Q: The target is the molybdopterin synthase sulfur carrier subunit from Chloroflexota: MHLPAFCTPFGIIGGHQPPSRRVVLNITLRLFAGYRERVGQSVLELTMPDGATVGSVAQMVFERYPGLIGTPNALVIAVNQEYQQHDYALSDGDEVALIPPVSGGRDD

The starting binder is a nanobody, numbered sequentially: QVQLQESGGGLVQAGGSLRLSCAASGTTSIIAIMGWYRQAPGKEREFVATITSGGSANYADSVKGRFTISRDNAKNTVYLQMNSLKPEDTAVYYCAVFTIRPLGSSDANSYWGQGTQVTVSS

A model of the two together, with the target as the first chain:
Amino acid sequence: MHLPAFCTPFGIIGGHQPPSRRVVLNITLRLFAGYRERVGQSVLELTMPDGATVGSVAQMVFERYPGLIGTPNALVIAVNQEYQQHDYALSDGDEVALIPPVSGGRDD
Amino acid sequence: QVQLQESGGGLVQAGGSLRLSCAASGTTSIIAIMGWYRQAPGKEREFVATITSGGSANYADSVKGRFTISRDNAKNTVYLQMNSLKPEDTAVYYCAVFTIRPLGSSDANSYWGQGTQVTVSS
Repeated sequence: MHLPAFCTPFGIIGGHQPPSRRVVLNITLRLFAGYRERVGQSVLELTMPDGATVGSVAQMVFERYPGLIGTPNALVIAVNQEYQQHDYALSDGDEVALIPPVSGGRDD
Repeated sequence: QVQLQESGGGLVQAGGSLRLSCAASGTTSIIAIMGWYRQAPGKEREFVATITSGGSANYADSVKGRFTISRDNAKNTVYLQMNSLKPEDTAVYYCAVFTIRPLGSSDANSYWGQGTQVTVSS
């Protein structure tokens, strides 16, 4: 497939730079219910090393905010509104939602 | 602002060892993830190793078994012990830190050092 040089989708842009490999992922983290209340924010911003997974986000959050209910290894997590396993590899710009467990019997 | 100070780079013969250090200052308490990246001439910056505040480490395949990352949480300092060095390890080594912040915070959520040169001669 060939694209003409003058008909590229990028148009005329001064200072065009070729795509570079990302070493850092920018992740938006959404907190709901008890997590939002304990952290005091509904949205957090974080960076992760390239190669980070859903599970690594969960670990990072629990280390930063001790006392969240549940365990990071078992937490239900959505990426861009779809549930994912903890070994799911994240991409730059992903929106991650942590789903707190049902609170009965674990609330202190 | 977080400030990062790398040290320990230098010239070493193949098979030798070096230990890099990076101290983070100007921050509150424990930094969530600290790590090392490297950039050889004409190449993209690449991952070397990371370590969490809890001590969990990850390594690039190319350095597994030769490099060991560690940290001292009380000093917010990360170390990289580099053994069995090869000419292919020649690069500028950068310290990096990764944090979490509320939306709208003025703090950056990642910081990078200025780098320390490691040169491995044959």

A: Every structure and binding outcome here is predicted rather than measured.

Q: Would A32H+I33R+F98W in the binder be a predicted gain or loss for binding?

A: A loss, and the variant cannot be placed reliably. Originally, the binder's A32 and I33 in CDR1 rest against target M60, while F98 in CDR3 meets target V24, T47, M48 and P49. Bulkier or more polar groups may suit this largely nonpolar surface poorly. The starting design remains the incumbent.

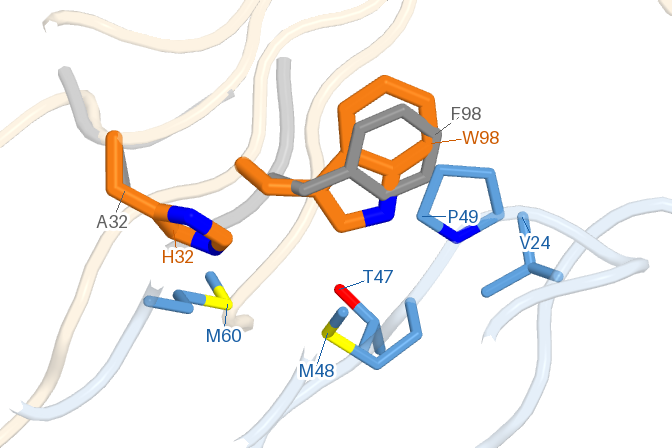
F98W and A32H are overlaid on the earlier pose near target V24, P49 and M60, with old side chains gray, new ones orange and target residues blue. Throughout, dashed lines are the polar contacts of just the one model drawn; the description keeps to bonds found in a majority of the models.

Q: Does A32L+L103R bring stronger predicted binding than the incumbent's?

A: Yes, stronger binding is expected. Leucine at 32 reaches beyond target M60 to E63 and R64. In CDR3, R103 keeps the backbone hydrogen bond to target V43, adding a salt bridge to E45 and a hydrogen bond to T28. Either substitution could account for the gain, and both are carried forward.

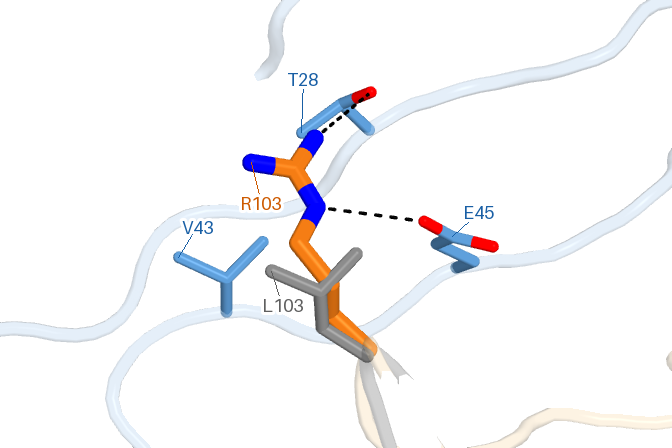
L103R is shown with target T28, V43 and E45.

Q: In modelled binding, is P102L an improvement or a regression?

A: A large regression. The binder's P102 lies against target Q41 and L44, whereas the leucine variant finds no dependable pose. Proline's ring probably shapes CDR3 so that its neighbors can pair with the target's strand. Proline stays.

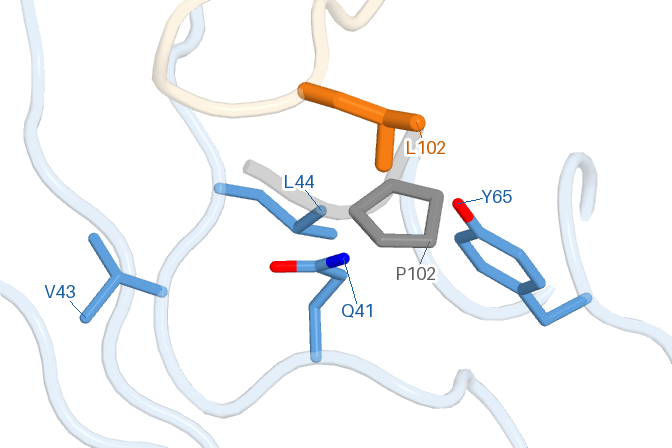
P102L is shown with target Q41, V43, L44 and Y65.

Q: Would R101P+P102Y+N109S be a predicted gain or loss?

A: A large loss, so the incumbent stands. Proline lacks the amide hydrogen used in strand pairing, and the backbone bond from binder 101 to target E45 disappears. The pose shifts, Y102 moves to target R64, and R103 loses target V43. S109 only grazes target T47, to which asparagine hydrogen-bonds.

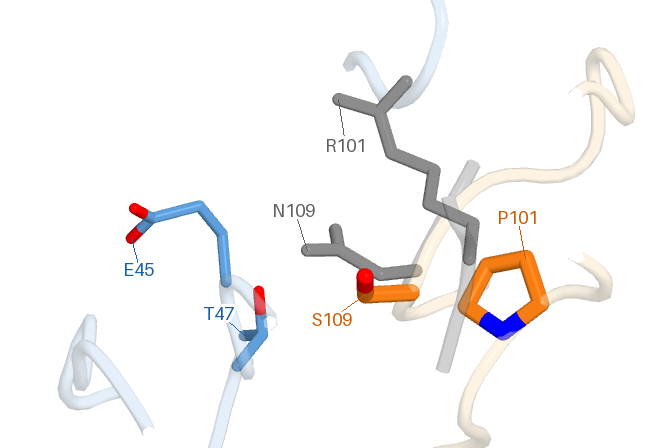
N109S and R101P are shown near target E45 and T47, with the old binder overlaid on the new pose.

Q: Does T52S strengthen predicted binding?

A: No, it roughly matches the incumbent. Neither threonine nor serine at this CDR2 position touches the target consistently, so removing a methyl group seems to matter little. Threonine is retained.

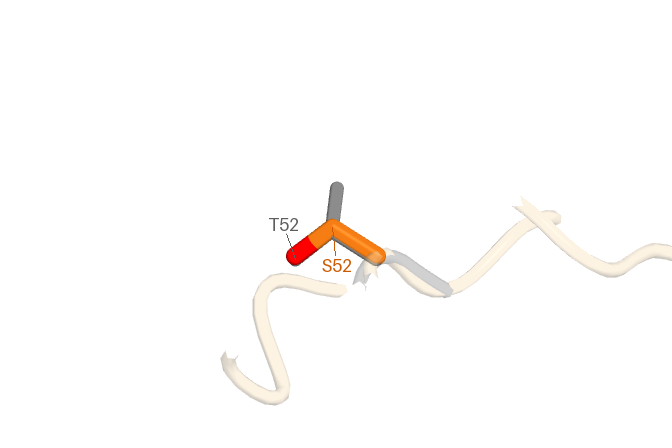
T52S is shown with the old binder overlaid on the new pose and no target residue close enough to draw.

Q: Is F98T+R101W a modelled improvement or regression?

A: A large regression, with no trustworthy pose, and it is dropped. Threonine is probably too small to cover target V24, T47 and P49 as F98 does. Tryptophan also replaces the positive R101 beside the target's acidic E45, so the blame cannot be assigned.

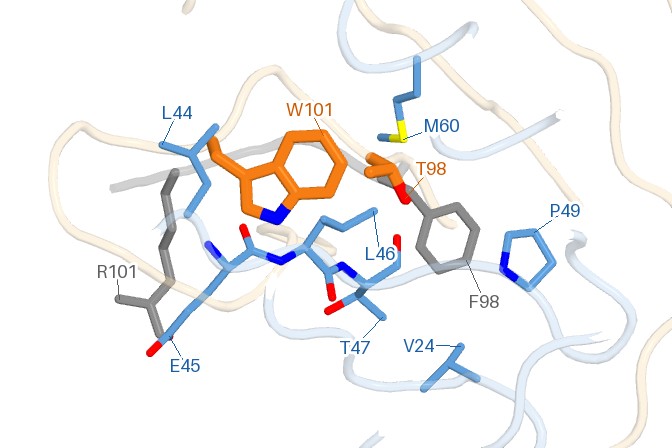
F98T and R101W are overlaid on the earlier pose near target V24, E45, T47 and P49.

Q: Would I30S+S53R+S110H be a predicted gain or loss?

A: A gain, making this the incumbent. The substituted residues explain little: S30, like isoleucine, only brushes the target, and H110 keeps serine's contact with target T47. R53 even trades a hydrogen bond to target E63 for a place near the like-charged R64. The benefit may come from a shifted pose, in which binder T99 pairs backbones with target T47, the S29 backbone bonds to target R64, and F98 reaches target M48.

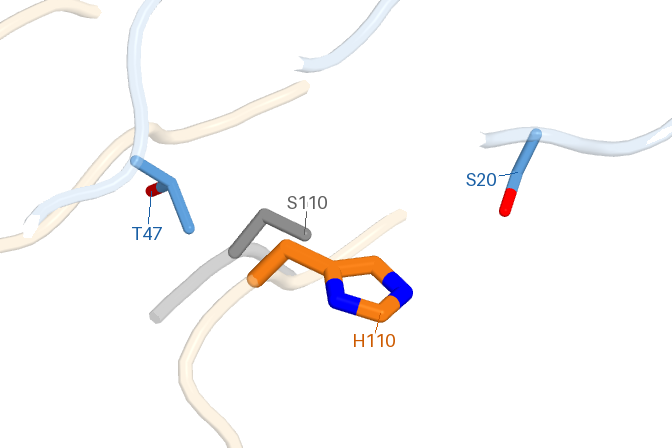
S110H is shown near target S20 and T47, with the old binder overlaid on the new pose.

Q: Does F98L+I100Y+R103F bring stronger predicted binding?

A: No, it weakens sharply, and no convincing pose emerges. Tyrosine may crowd the space I100 fills among target L44, L46 and R64. The variant also gives up the ring at 98 and the charge that R103 offers target E45. The incumbent holds.

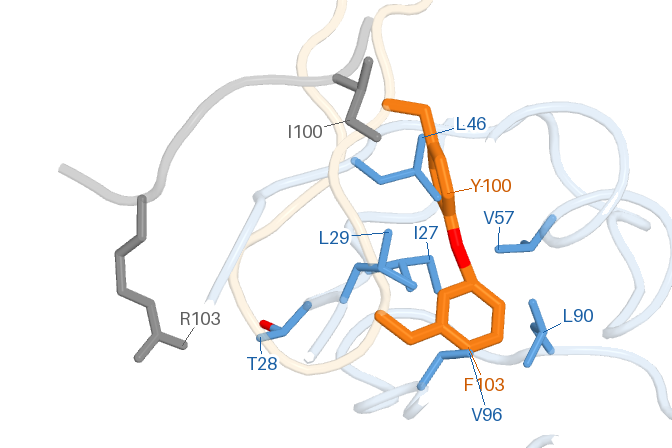
R103F and I100Y are overlaid on the earlier pose near target T28, L29, L46 and V57.

Q: Is R103K+H110T a modelled improvement or regression?

A: Neither; it performs about on par and is not adopted. K103 keeps the backbone bond to target V43 and still touches E45, though without the salt bridge. T110 hydrogen-bonds to target T47 and touches V24, which may compensate.

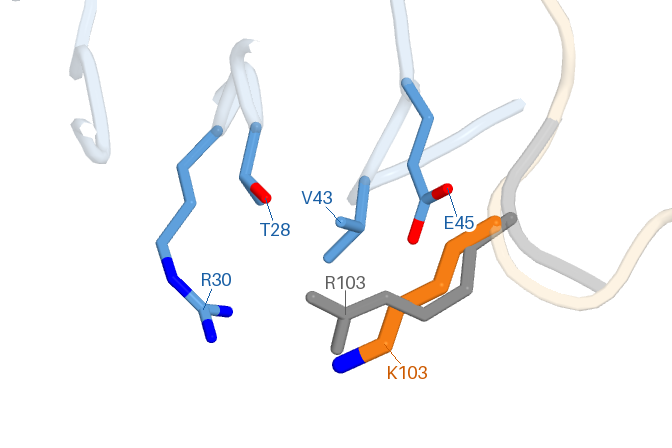
R103K is shown with target T28, R30, V43 and E45.

Q: Would L32D+R103T be a predicted gain or loss?

A: A large loss, leaving the pose uncertain and the incumbent in place. Aspartate might attract target R64, but it removes leucine's nonpolar contact there and may lie near the acidic E63. Threonine lacks arginine's reach and charge toward target E45. Either could be responsible.

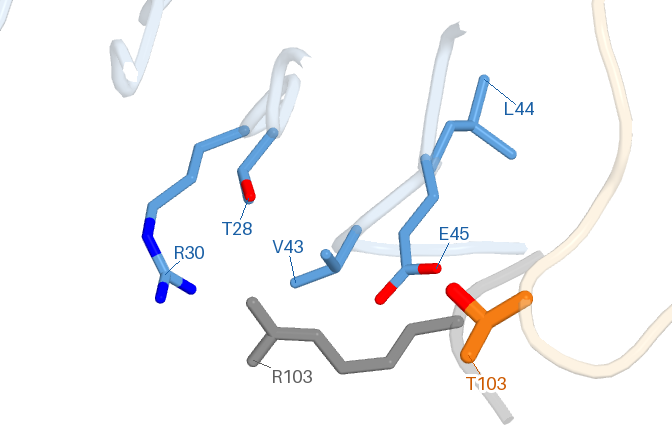
R103T is shown with target T28, R30, V43, L44 and E45.

Q: Does R53S+T99P+S106D strengthen predicted binding?

A: No, it falls steeply, without a reliable pose, and the set is discarded. Proline could disrupt the backbone pairing between binder T99 and target T47. That is plausible but unproven, since R53 near target R64 also changes, as does S106, which has no lasting contact.

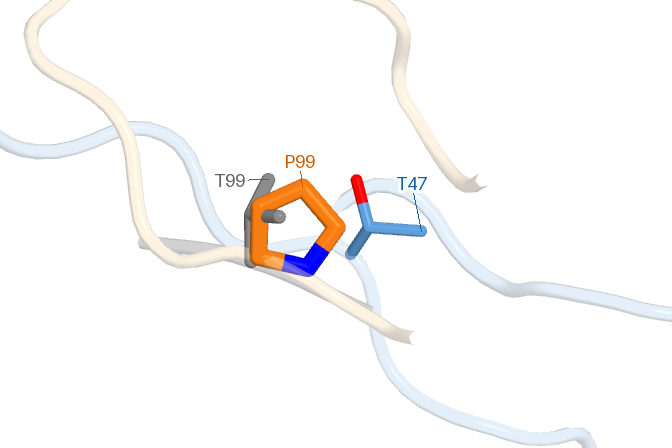
T99P is shown with target T47.

Q: Is I33Q+R101M+R103M a modelled improvement or regression?

A: A large regression, so nothing is kept. Glutamine at 33 retains target M60 but loses M48 and P49. Both methionines preserve their backbone bonds, yet the salt bridge from 103 to target E45 is gone. The pose shifts, and binder S29 releases target R64. Strand pairing alone appears insufficient.

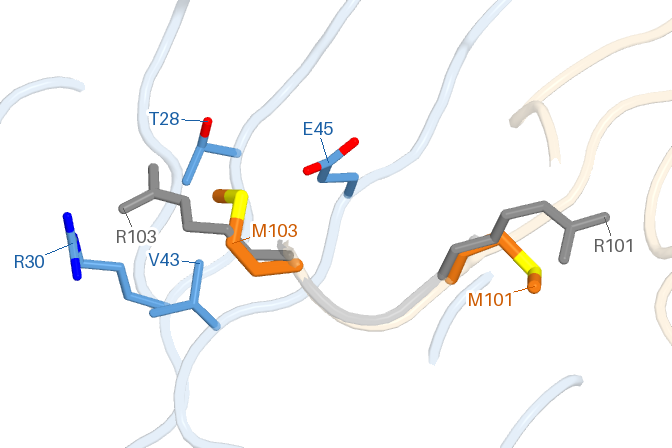
R103M and R101M are shown with target T28, R30, V43 and E45.

Q: Would T52S, on the present incumbent, be a predicted gain or loss?

A: A gain, and it is carried forward. The binder's T52 now rests against target M60. Serine keeps that contact and adds a hydrogen bond to target E63, while binder L32 gains target L46. The same substitution probably counts this time because the intervening pose shift brings it within reach of the target's helix.

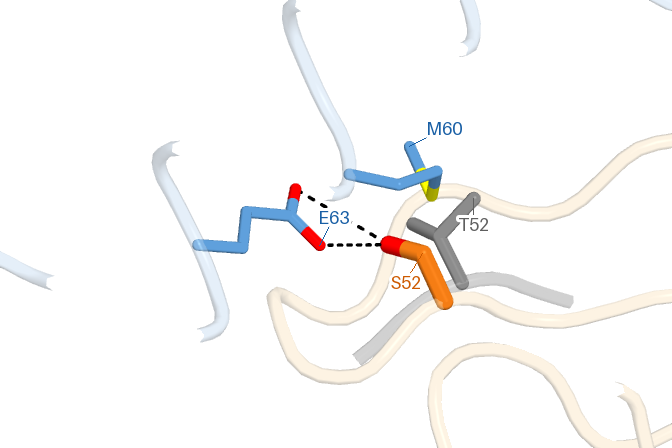
T52S is shown with target M60 and E63.

Q: Does I33Y+R101Y bring stronger predicted binding?

A: No, it is much weaker, with no credible pose. Tyrosine may be too large for the site I33 occupies among target M48, P49 and M60, although losing arginine near target E45 could also contribute. The incumbent stays.

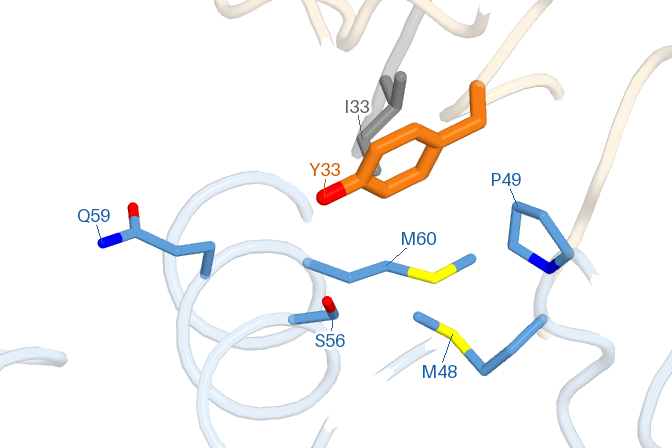
I33Y is shown with target M48, P49, S56, Q59 and M60.

Q: Is F98L a modelled improvement or regression?

A: A large regression, and the binder cannot be positioned confidently, so F98 stays. Leucine is nonpolar too, which suggests that target V24, T47, M48 and P49 need the size and flat shape of phenylalanine. The earlier losses involving tryptophan, threonine and leucine here fit that reading.

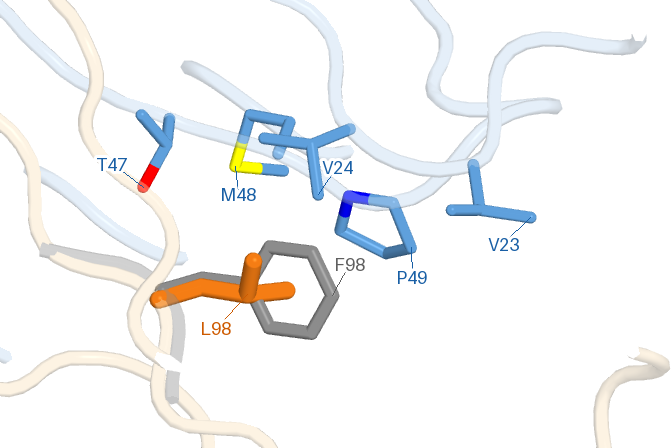
F98L is overlaid on the earlier pose near target V23, V24, T47, M48 and P49.

Q: Would L32P+G104D+S106D be a predicted gain or loss?

A: A large loss, and it is set aside. P32 keeps target M60 but loses L46 and R64. The aspartates replace residues with no steady contacts and add little, D104 merely skimming target Q41. The pose shifts, and binder S29 and S52 lose their bonds to target R64 and E63, perhaps because proline reshapes CDR1.

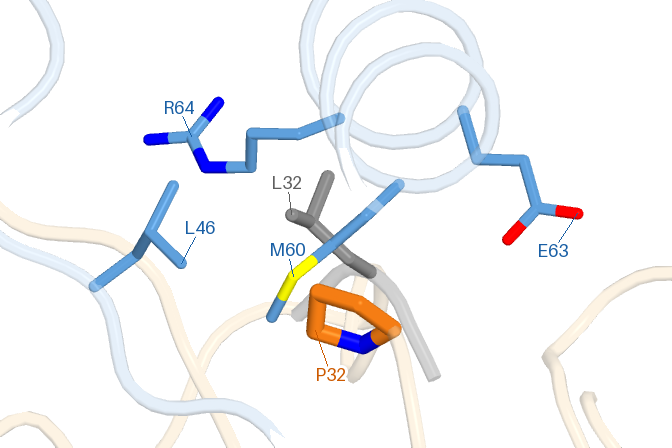
L32P is shown with target L46, M60, E63 and R64.

Q: Which design is best overall?

A: The one carrying I30S+A32L+T52S+S53R+L103R+S110H. It has a confidently modelled interface and is predicted to bind far better than the start.

Its sequence is: QVQLQESGGGLVQAGGSLRLSCAASGTTSSILIMGWYRQAPGKEREFVATISRGGSANYADSVKGRFTISRDNAKNTVYLQMNSLKPEDTAVYYCAVFTIRPRGSSDANHYWGQGTQVTVSS

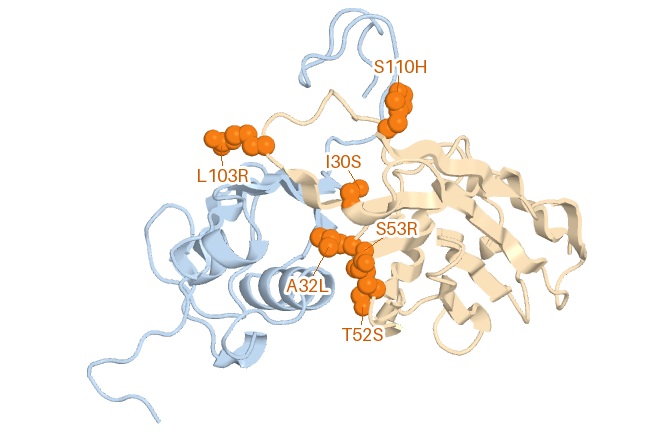
The final complex has the target pale blue, the binder pale orange and the side chains that differ from the start as orange spheres.

Q: What does this target want from a binder?

A: The predictions favor a CDR3 that pairs with the target's strand, joining the backbones of binder T99, R101 and R103 to target T47, E45 and V43. They favor phenylalanine at 98 and proline at 102, the positions where single substitutions cause large losses. A long, positive side chain at 103 appears to suit target E45.

Medium-sized aliphatic residues at binder 32, 33 and 100 cover the surface around target L44, L46, P49 and M60. Serine at 52 helps when the pose lets it reach target E63.

On weaker evidence from combined substitutions, the predictions argue against proline at 32, 99 or 101, bulky or polar replacements at 33 and 100, aspartate at 32, and stripping the positive charges from 101 and 103.